Mutating a minibinder against NrdH-redoxin

The target is NrdH-redoxin from Massilia sp. YMA4: MAHVSHRPTTIYTSPGCPDCRMLKQWLTREGVAFAERDISDPDIMAEAKARTGVRVAPISIVEGAVFYGPFHSQQSRLRRSACLQPPERES

The starting binder is: LPKLKLKKISFEEDEDIYYSKNYTVLSAEMVEDGDDMGSFVILRDKKGNLFALIFDNNKETVYFARLGMSLKEAKKLLIKNFSYYINQ

Predicted structure:
């Protein structure tokens, strides 16, 4: 079965994280839908670690690819990959 | 304008500084100054000295700089004069 790859971007964040704020602001400017998951919840932290091997926010999962690091590092990598696409379906 | 010596560093060095226990991240801002776009992160070391990680979107280049002023002044300086500093 082909796996559908048009899932919203997932962002793992933590409270008071400046880079998390910038990442969300940037994705909003780009019109990219995202689901935010707060790793201060231990179950969500465990989920992030299991999916990515990373425990430090922000962590982005875009089209199945994992991005982590400071905002500007993730921004650079995401722009180069061109994997940030909003849903194309018009209603 | 105050002198800032921007040292070009690798993304690996950027991450090492950013995650180092020797630094605390105080602030982060996106900046647009004419055609130049980027961001900066302001950090404080254990002695209270301020530094910036400065990213130039156009060149995809990270710089590291020691800041010789208060946090509030540094934010104003980098927001208002971003293009000047990254094009030195």
């Amino acid at each position: 079965m082909a796996h559908v790859s048009h899932r919203p971007t997932t962002i793992y964040t933590s409270p008071g994280c400046p880079d998390c704020r910038m990442l969300k602001q940037w994705l909003t400017r780009e019109g990219v839908a995202f689901a935010e998951r707060d790793i201060s919840d231990p179950d969500i932290m465990a989920e992030a670690k299991a999916r990515t091997g990373v425990r430090v926010a922000p962590i982005s999962i875009v089209e199945g690819a994992v991005f982590y690091g400071p905002f500007h590092s993730q921004q650079s990598r995401l722009r180069r990959s061109a994997c940030l696409q909003p849903p194309e379906r018009e209603s | 304008l105050p002198k800032l010596k921007l040292k070009k560093i690798s993304f690996e060095e950027d991450e090492d500084i950013y995650y180092s226990k020797n630094y605390t991240v105080l602030s982060a801002e996106m900046v647009e100054d004419g055609d130049d776009m980027g961001s900066f992160v302001i950090l404080r070391d254990k002695k209270g000295n301020l530094f910036a990680l400065i990213f130039d979107n156009n060149k995809e280049t990270v710089y590291f700089a020691r800041l010789g002023m208060s946090l509030k002044e540094a934010k104003k300086l980098l927001i208002k004069n971003f293009s000047y500093y990254i094009n030195q």

None of these binders has been made or tested; all structures and binding effects are computed predictions.

Is the binder's Asp14Ser/Tyr18Arg mutant predicted to bind more tightly than the starting design?

Result: No; predicted binding is weaker. In the binder's first helix, Asp14 hydrogen-bonds to target His72, while Tyr18 hydrogen-bonds to target Asp19 and lies against Pro70. The mutant has no reliable pose, and either mutation could be responsible. The starting design remains the template, the best binder so far, on which each mutant is built.

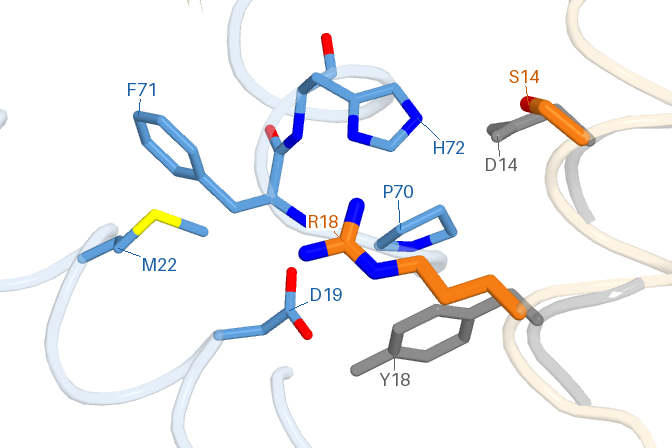
Asp14Ser/Tyr18Arg near target Asp19, Pro70 and His72, with old side chains gray, new ones orange and target residues blue. Here and below, any dashes link polar atoms that lie close in one sampled model; the description keeps to bonds found in a majority of the models.

What does Glu60Asp do to binding?

Result: It strengthens predicted binding. Glu60, on the binder's fourth strand, forms a salt bridge with target Arg80. The shorter aspartate keeps that bridge and adds a hydrogen bond to target Ser76, suggesting a better-placed carboxylate. Elsewhere, binder Glu32 gains a salt bridge to target Arg29. This mutant becomes the template.

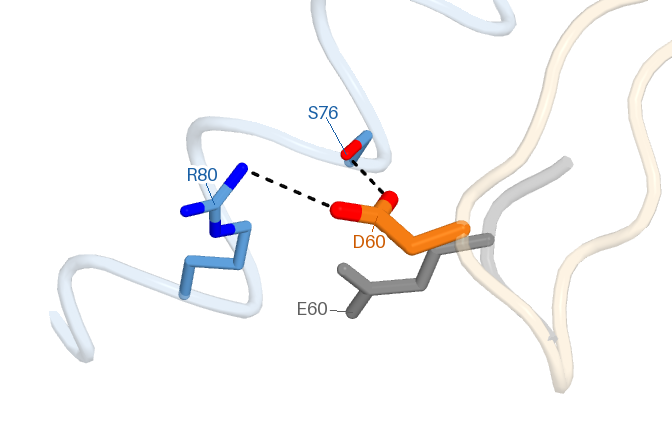
Glu60Asp with target Ser76 and Arg80.

How does Phe11Trp/Met30Glu compare with the template?

Result: It is predicted to outperform the template by a wide margin. In the first helix, the larger tryptophan retains phenylalanine's contacts with target Ser73 and Ser76 and also reaches His72. On the first strand, Glu30 keeps methionine's packing against target Met22 and Phe71, gives up Gln25, and pairs with Arg29, which loses its bridge to binder Glu32. Broader aromatic packing and the new charge pairing may both help. Both mutations are carried forward.

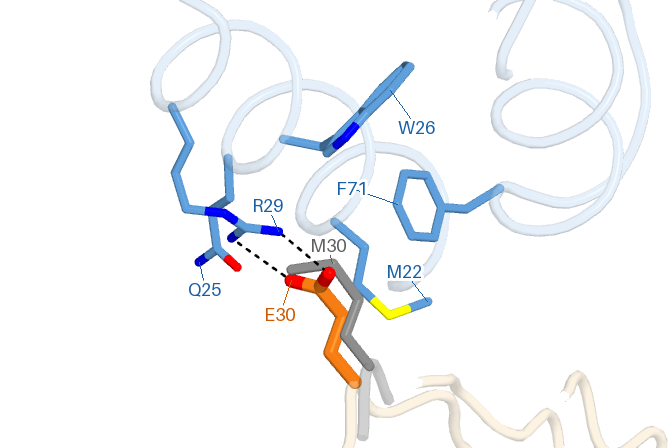
Met30Glu among target Met22, Gln25, Arg29 and Phe71.

Might Asn49Lys be expected to bind more poorly?

Result: Yes, much poorer binding is expected. Neither side chain at this third-strand position makes steady contact with the target. Binder Ala28 loses its packing on target Met22, and binder Asp60 its bridge to Arg80, so the effect appears indirect. The mutation is dropped.

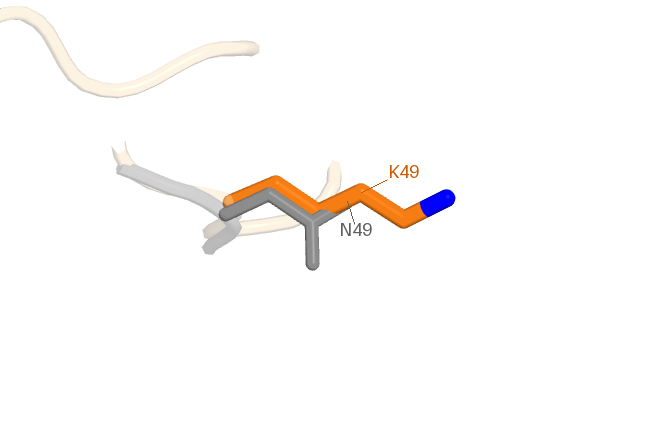
Asn49Lys, with no target residue close enough to draw.

Does Tyr23Phe/Asn57Asp strengthen the binder's hold on the target?

Result: No, predicted binding gets much weaker. Binder position 23, on the first strand, has no lasting target contact with either ring. At loop position 57, a hydrogen bond to target Arg79 becomes a salt bridge, which would ordinarily seem favorable. These contacts do not explain the decline, and the template stands.

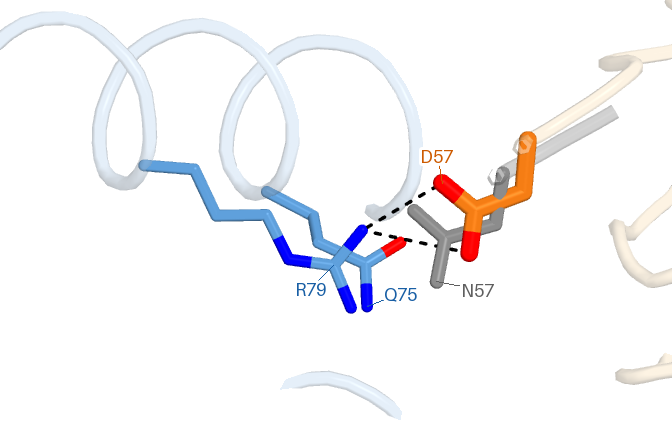
Asn57Asp beside target Gln75 and Arg79.

Is Tyr19Leu/Asn57Asp predicted to bind more tightly than the template?

Result: Yes, it binds more tightly in the model. Binder Tyr19, in the first helix, rests against target Val56, Tyr68 and Gly69 and hydrogen-bonds to the Gly69 backbone. Leucine gives up Gly69 but adds Val54, plausibly suiting this hydrophobic patch. Asp57 again bridges to target Arg79. Binder Glu15 gains contact with target Ser73 and binder Tyr18 with Pro58, while binder Leu53 leaves His72.

Both mutations enter the template. Since Asn57Asp appears in a weaker and a stronger mutant, its partner mutations probably make the difference, and its own contribution is unknown.

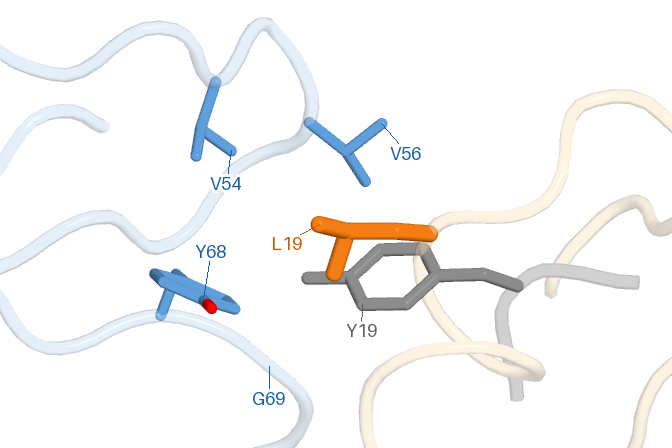
Tyr19Leu among target Val54, Val56, Tyr68 and Gly69.

What is the effect of Glu15Leu on binding?

Result: It greatly weakens predicted binding. From the first helix, Glu15 lies against target Tyr68, hydrogen-bonds to Ser73 and forms a salt bridge with Arg77. Leucine can supply neither polar interaction, which may be why no dependable pose emerges. Glu15 stays.

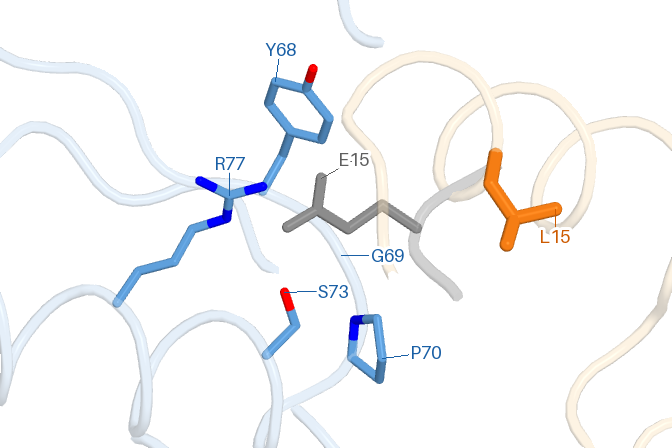
Glu15Leu near target Tyr68, Ser73 and Arg77.

How does Glu15Leu/Tyr18Lys fare against the template?

Result: It is predicted to fall far short, with no convincing placement on the target. Binder Tyr18 packs against target Asp19, Val56, Pro58, Gly69 and Pro70, and hydrogen-bonds to Asp19 and the Ala57 backbone. Lysine could in principle pair with Asp19, but it does not rescue Glu15Leu, which alone already loses the pose. Neither mutation is kept.

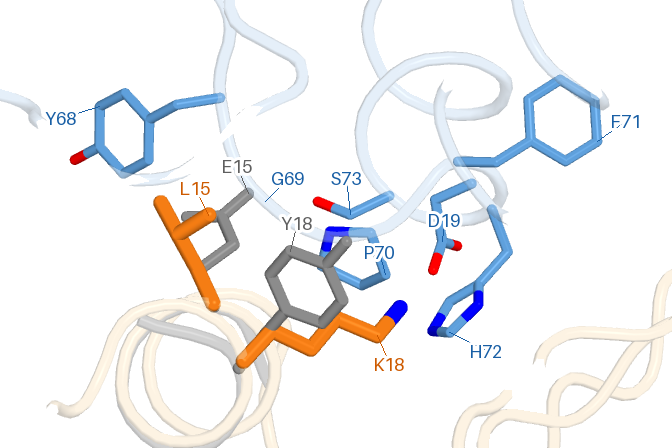
Glu15Leu/Tyr18Lys near target Asp19, Tyr68, Pro70 and Ser73.

Should Glu15Ile be expected to bind more poorly?

Result: Yes, far poorer binding is expected, and the pose is uncertain. Like leucine, isoleucine offers only hydrocarbon to target Ser73 and Arg77. The shared outcome suggests that this site needs glutamate's polar end, so the template is unchanged.

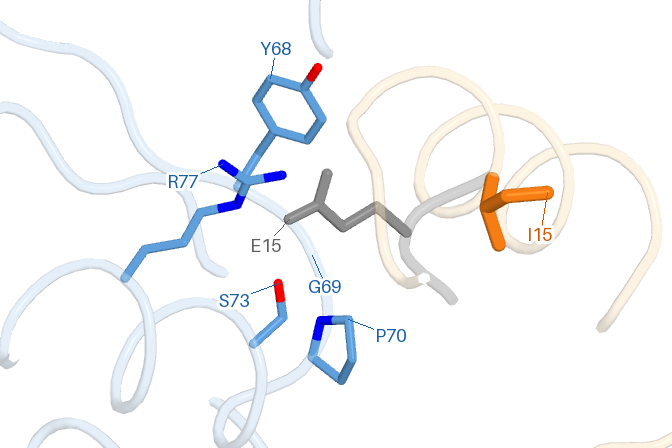
Glu15Ile near target Tyr68, Ser73 and Arg77.

Does Tyr18Glu tighten the binder's grip?

Result: No, predicted binding drops sharply and no reliable pose is found. Glutamate removes the ring that lies against target Val56, Pro58 and Pro70, and would bring a negative charge near Asp19. Lost packing and repulsion may both contribute. Tyr18 stays.

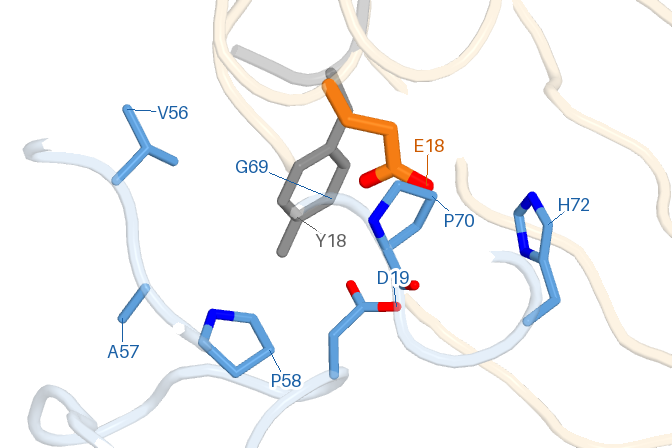
Tyr18Glu near target Asp19, Val56, Pro58 and Pro70.

Is Asp14Val predicted to bind more tightly than the template?

Result: No; modelled binding is much weaker, without a trustworthy pose. Binder Asp14 both touches and hydrogen-bonds to target His72. Valine is similar in size, but its side chain cannot form that bond, a likely reason for the loss. It is not adopted.

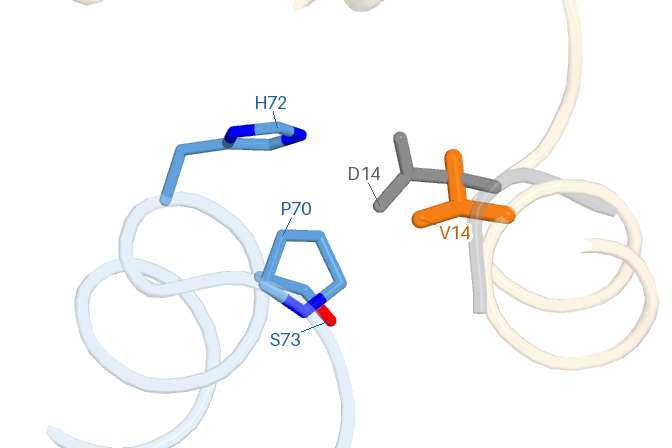
Asp14Val near target Pro70, His72 and Ser73.

What does Asp14Ser/Asp60Ser do to binding?

Result: It weakens predicted binding greatly. Binder Ser14 only grazes target Pro70 and Ser73, losing the His72 bond, and binder Ser60 no longer holds target Ser76. Serine can form hydrogen bonds, but may lack the reach or charge needed at these sites. Their separate costs are unknown, and both aspartates stay.

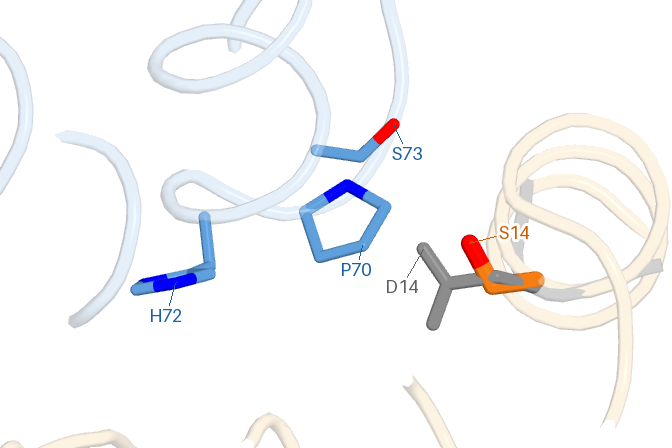
Asp14Ser near target Pro70, His72 and Ser73.

How does Lys21Glu/Glu30Lys compare with the template?

Result: It is predicted to underperform badly, with no well-defined pose. The binder's loop residue Lys21 sits near target Arg55, so glutamate might relieve a repulsion. However, Lys30 would turn the salt bridge with target Arg29 into a meeting of positive charges. That may outweigh any benefit, though neither mutation is tried alone. Both are dropped.

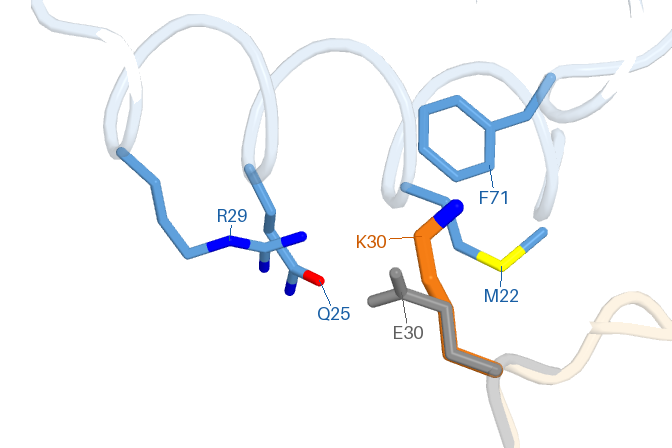
Glu30Lys near target Met22, Arg29 and Phe71.

Might Trp11Gln/Val62Thr be expected to bind more poorly?

Result: Yes, much poorer binding is expected, and the binder's placement is uncertain. Glutamine removes the broad ring covering target His72, Ser73 and Ser76, whereas binder Val62, on the fourth strand, only brushes His72. Losing tryptophan is the likelier cause, though this is unproven. The template stands.

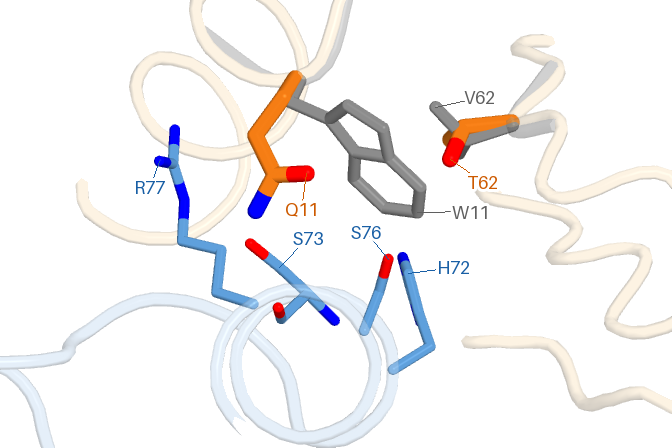
Trp11Gln/Val62Thr near target His72, Ser73 and Ser76.

Does Asp14Met strengthen the binder's hold?

Result: No, predicted binding gets far weaker, with no dependable pose. Methionine is long and flexible but a poor hydrogen-bond partner for target His72. Together with the valine and serine mutants, this points to a need for aspartate's carboxylate, so Asp14 stays.

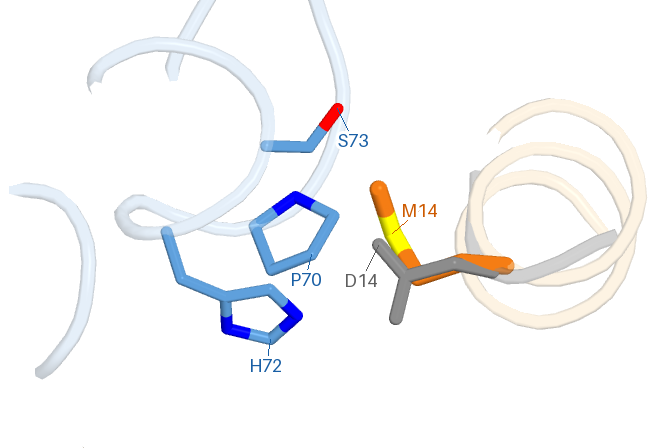
Asp14Met near target Pro70, His72 and Ser73.

Is Tyr18Phe/Glu29Phe predicted to bind more tightly than the template?

Result: No; computed binding is much weaker and the pose unresolved. Phe18 keeps the ring but lacks the hydroxyl for bonding to target Asp19 and the Ala57 backbone. Binder Glu29, on the first strand, only skims target Arg21 and Met22. The missing hydroxyl is a plausible cause, but Phe29 may also matter. Neither is kept.

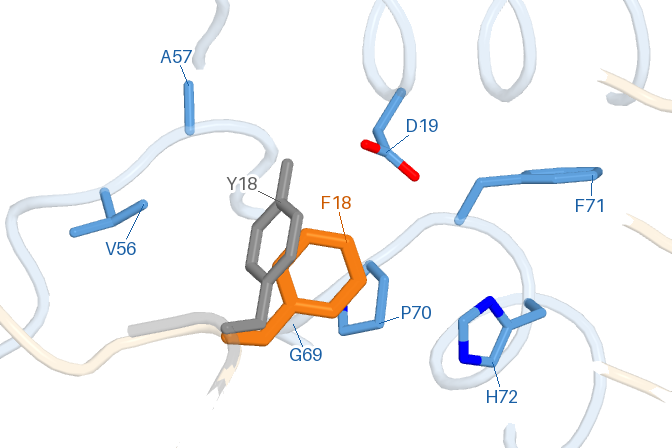
Tyr18Phe near target Asp19, Ala57 and Pro70.

What is the effect of Ala28Asp/Glu29Asp on binding?

Result: It sharply weakens predicted binding, leaving no reliable pose. Binder Ala28, on the first strand, sits against target Pro18, where a larger, charged side chain may fit poorly. Asp29 shortens a side chain with little target contact, and aspartate generally disfavors strands. These possibilities cannot be separated, and both mutations are dropped.

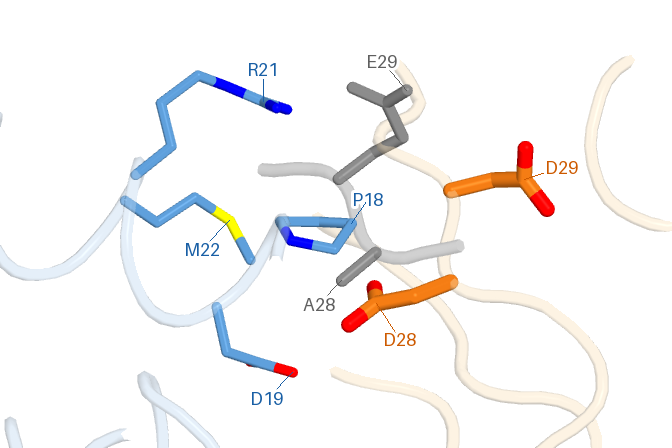
Ala28Asp/Glu29Asp near target Pro18, Asp19, Arg21 and Met22.

How does Val25Trp/Val62Asn fare against the template?

Result: It is predicted to do far worse, with no convincing pose. Binder Val25, on the first strand, lightly touches target Pro18 and Asp19, and Val62 is similarly marginal at His72. Such slight contacts explain little; tryptophan may crowd the interface, or asparagine may unsettle the binder's sheet. The template is retained.

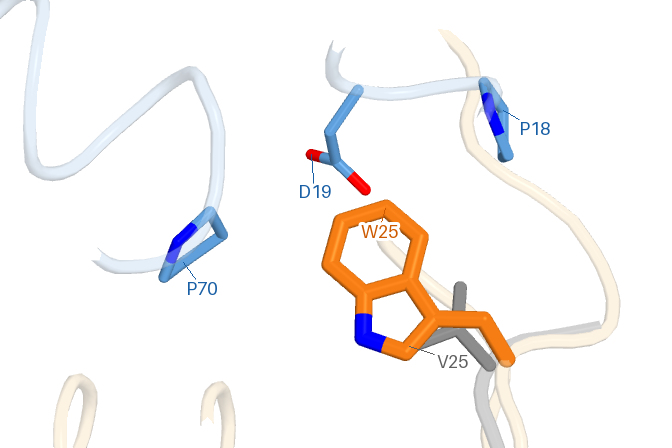
Val25Trp near target Pro18, Asp19 and Pro70.

The best design overall carries Phe11Trp/Tyr19Leu/Met30Glu/Asn57Asp/Glu60Asp. It has a confidently modelled interface and is predicted to bind far better than the starting design.

Its sequence is: LPKLKLKKISWEEDEDIYLSKNYTVLSAEEVEDGDDMGSFVILRDKKGNLFALIFDDNKDTVYFARLGMSLKEAKKLLIKNFSYYINQ

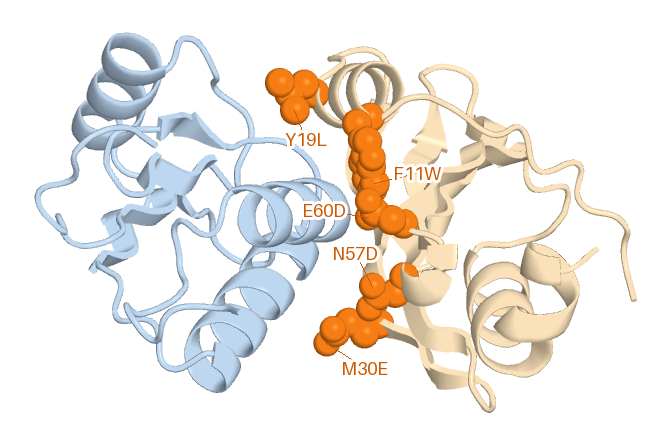
The final complex, with the target pale blue, the binder pale orange and mutated side chains as orange spheres.

What does this target want from a binder? The predictions favor a first helix that mixes packing with well-placed polar groups: a large aromatic at position 11 over target His72, Ser73 and Ser76, Asp14 for His72, and Glu15 for Ser73 and Arg77. Tyr18 supplies both a ring for target Pro58 and Pro70 and a hydroxyl for Asp19, while Leu19 meets Val54, Val56 and Tyr68.

Beyond that helix, the favored design has small Ala28 against target Pro18, Phe55 against His72, and acidic side chains at positions 30, 57 and 60, facing target Arg29, Arg79 and Ser76 respectively. Of the adopted mutations, only Glu60Asp is shown to help on its own.

The predictions argue against hydrophobic replacements at binder positions 14 and 15, against replacing Tyr18 and, less directly, against a positive charge facing target Arg29. They also favor caution away from the interface, since Asn49Lys is costly at a position with no steady target contact.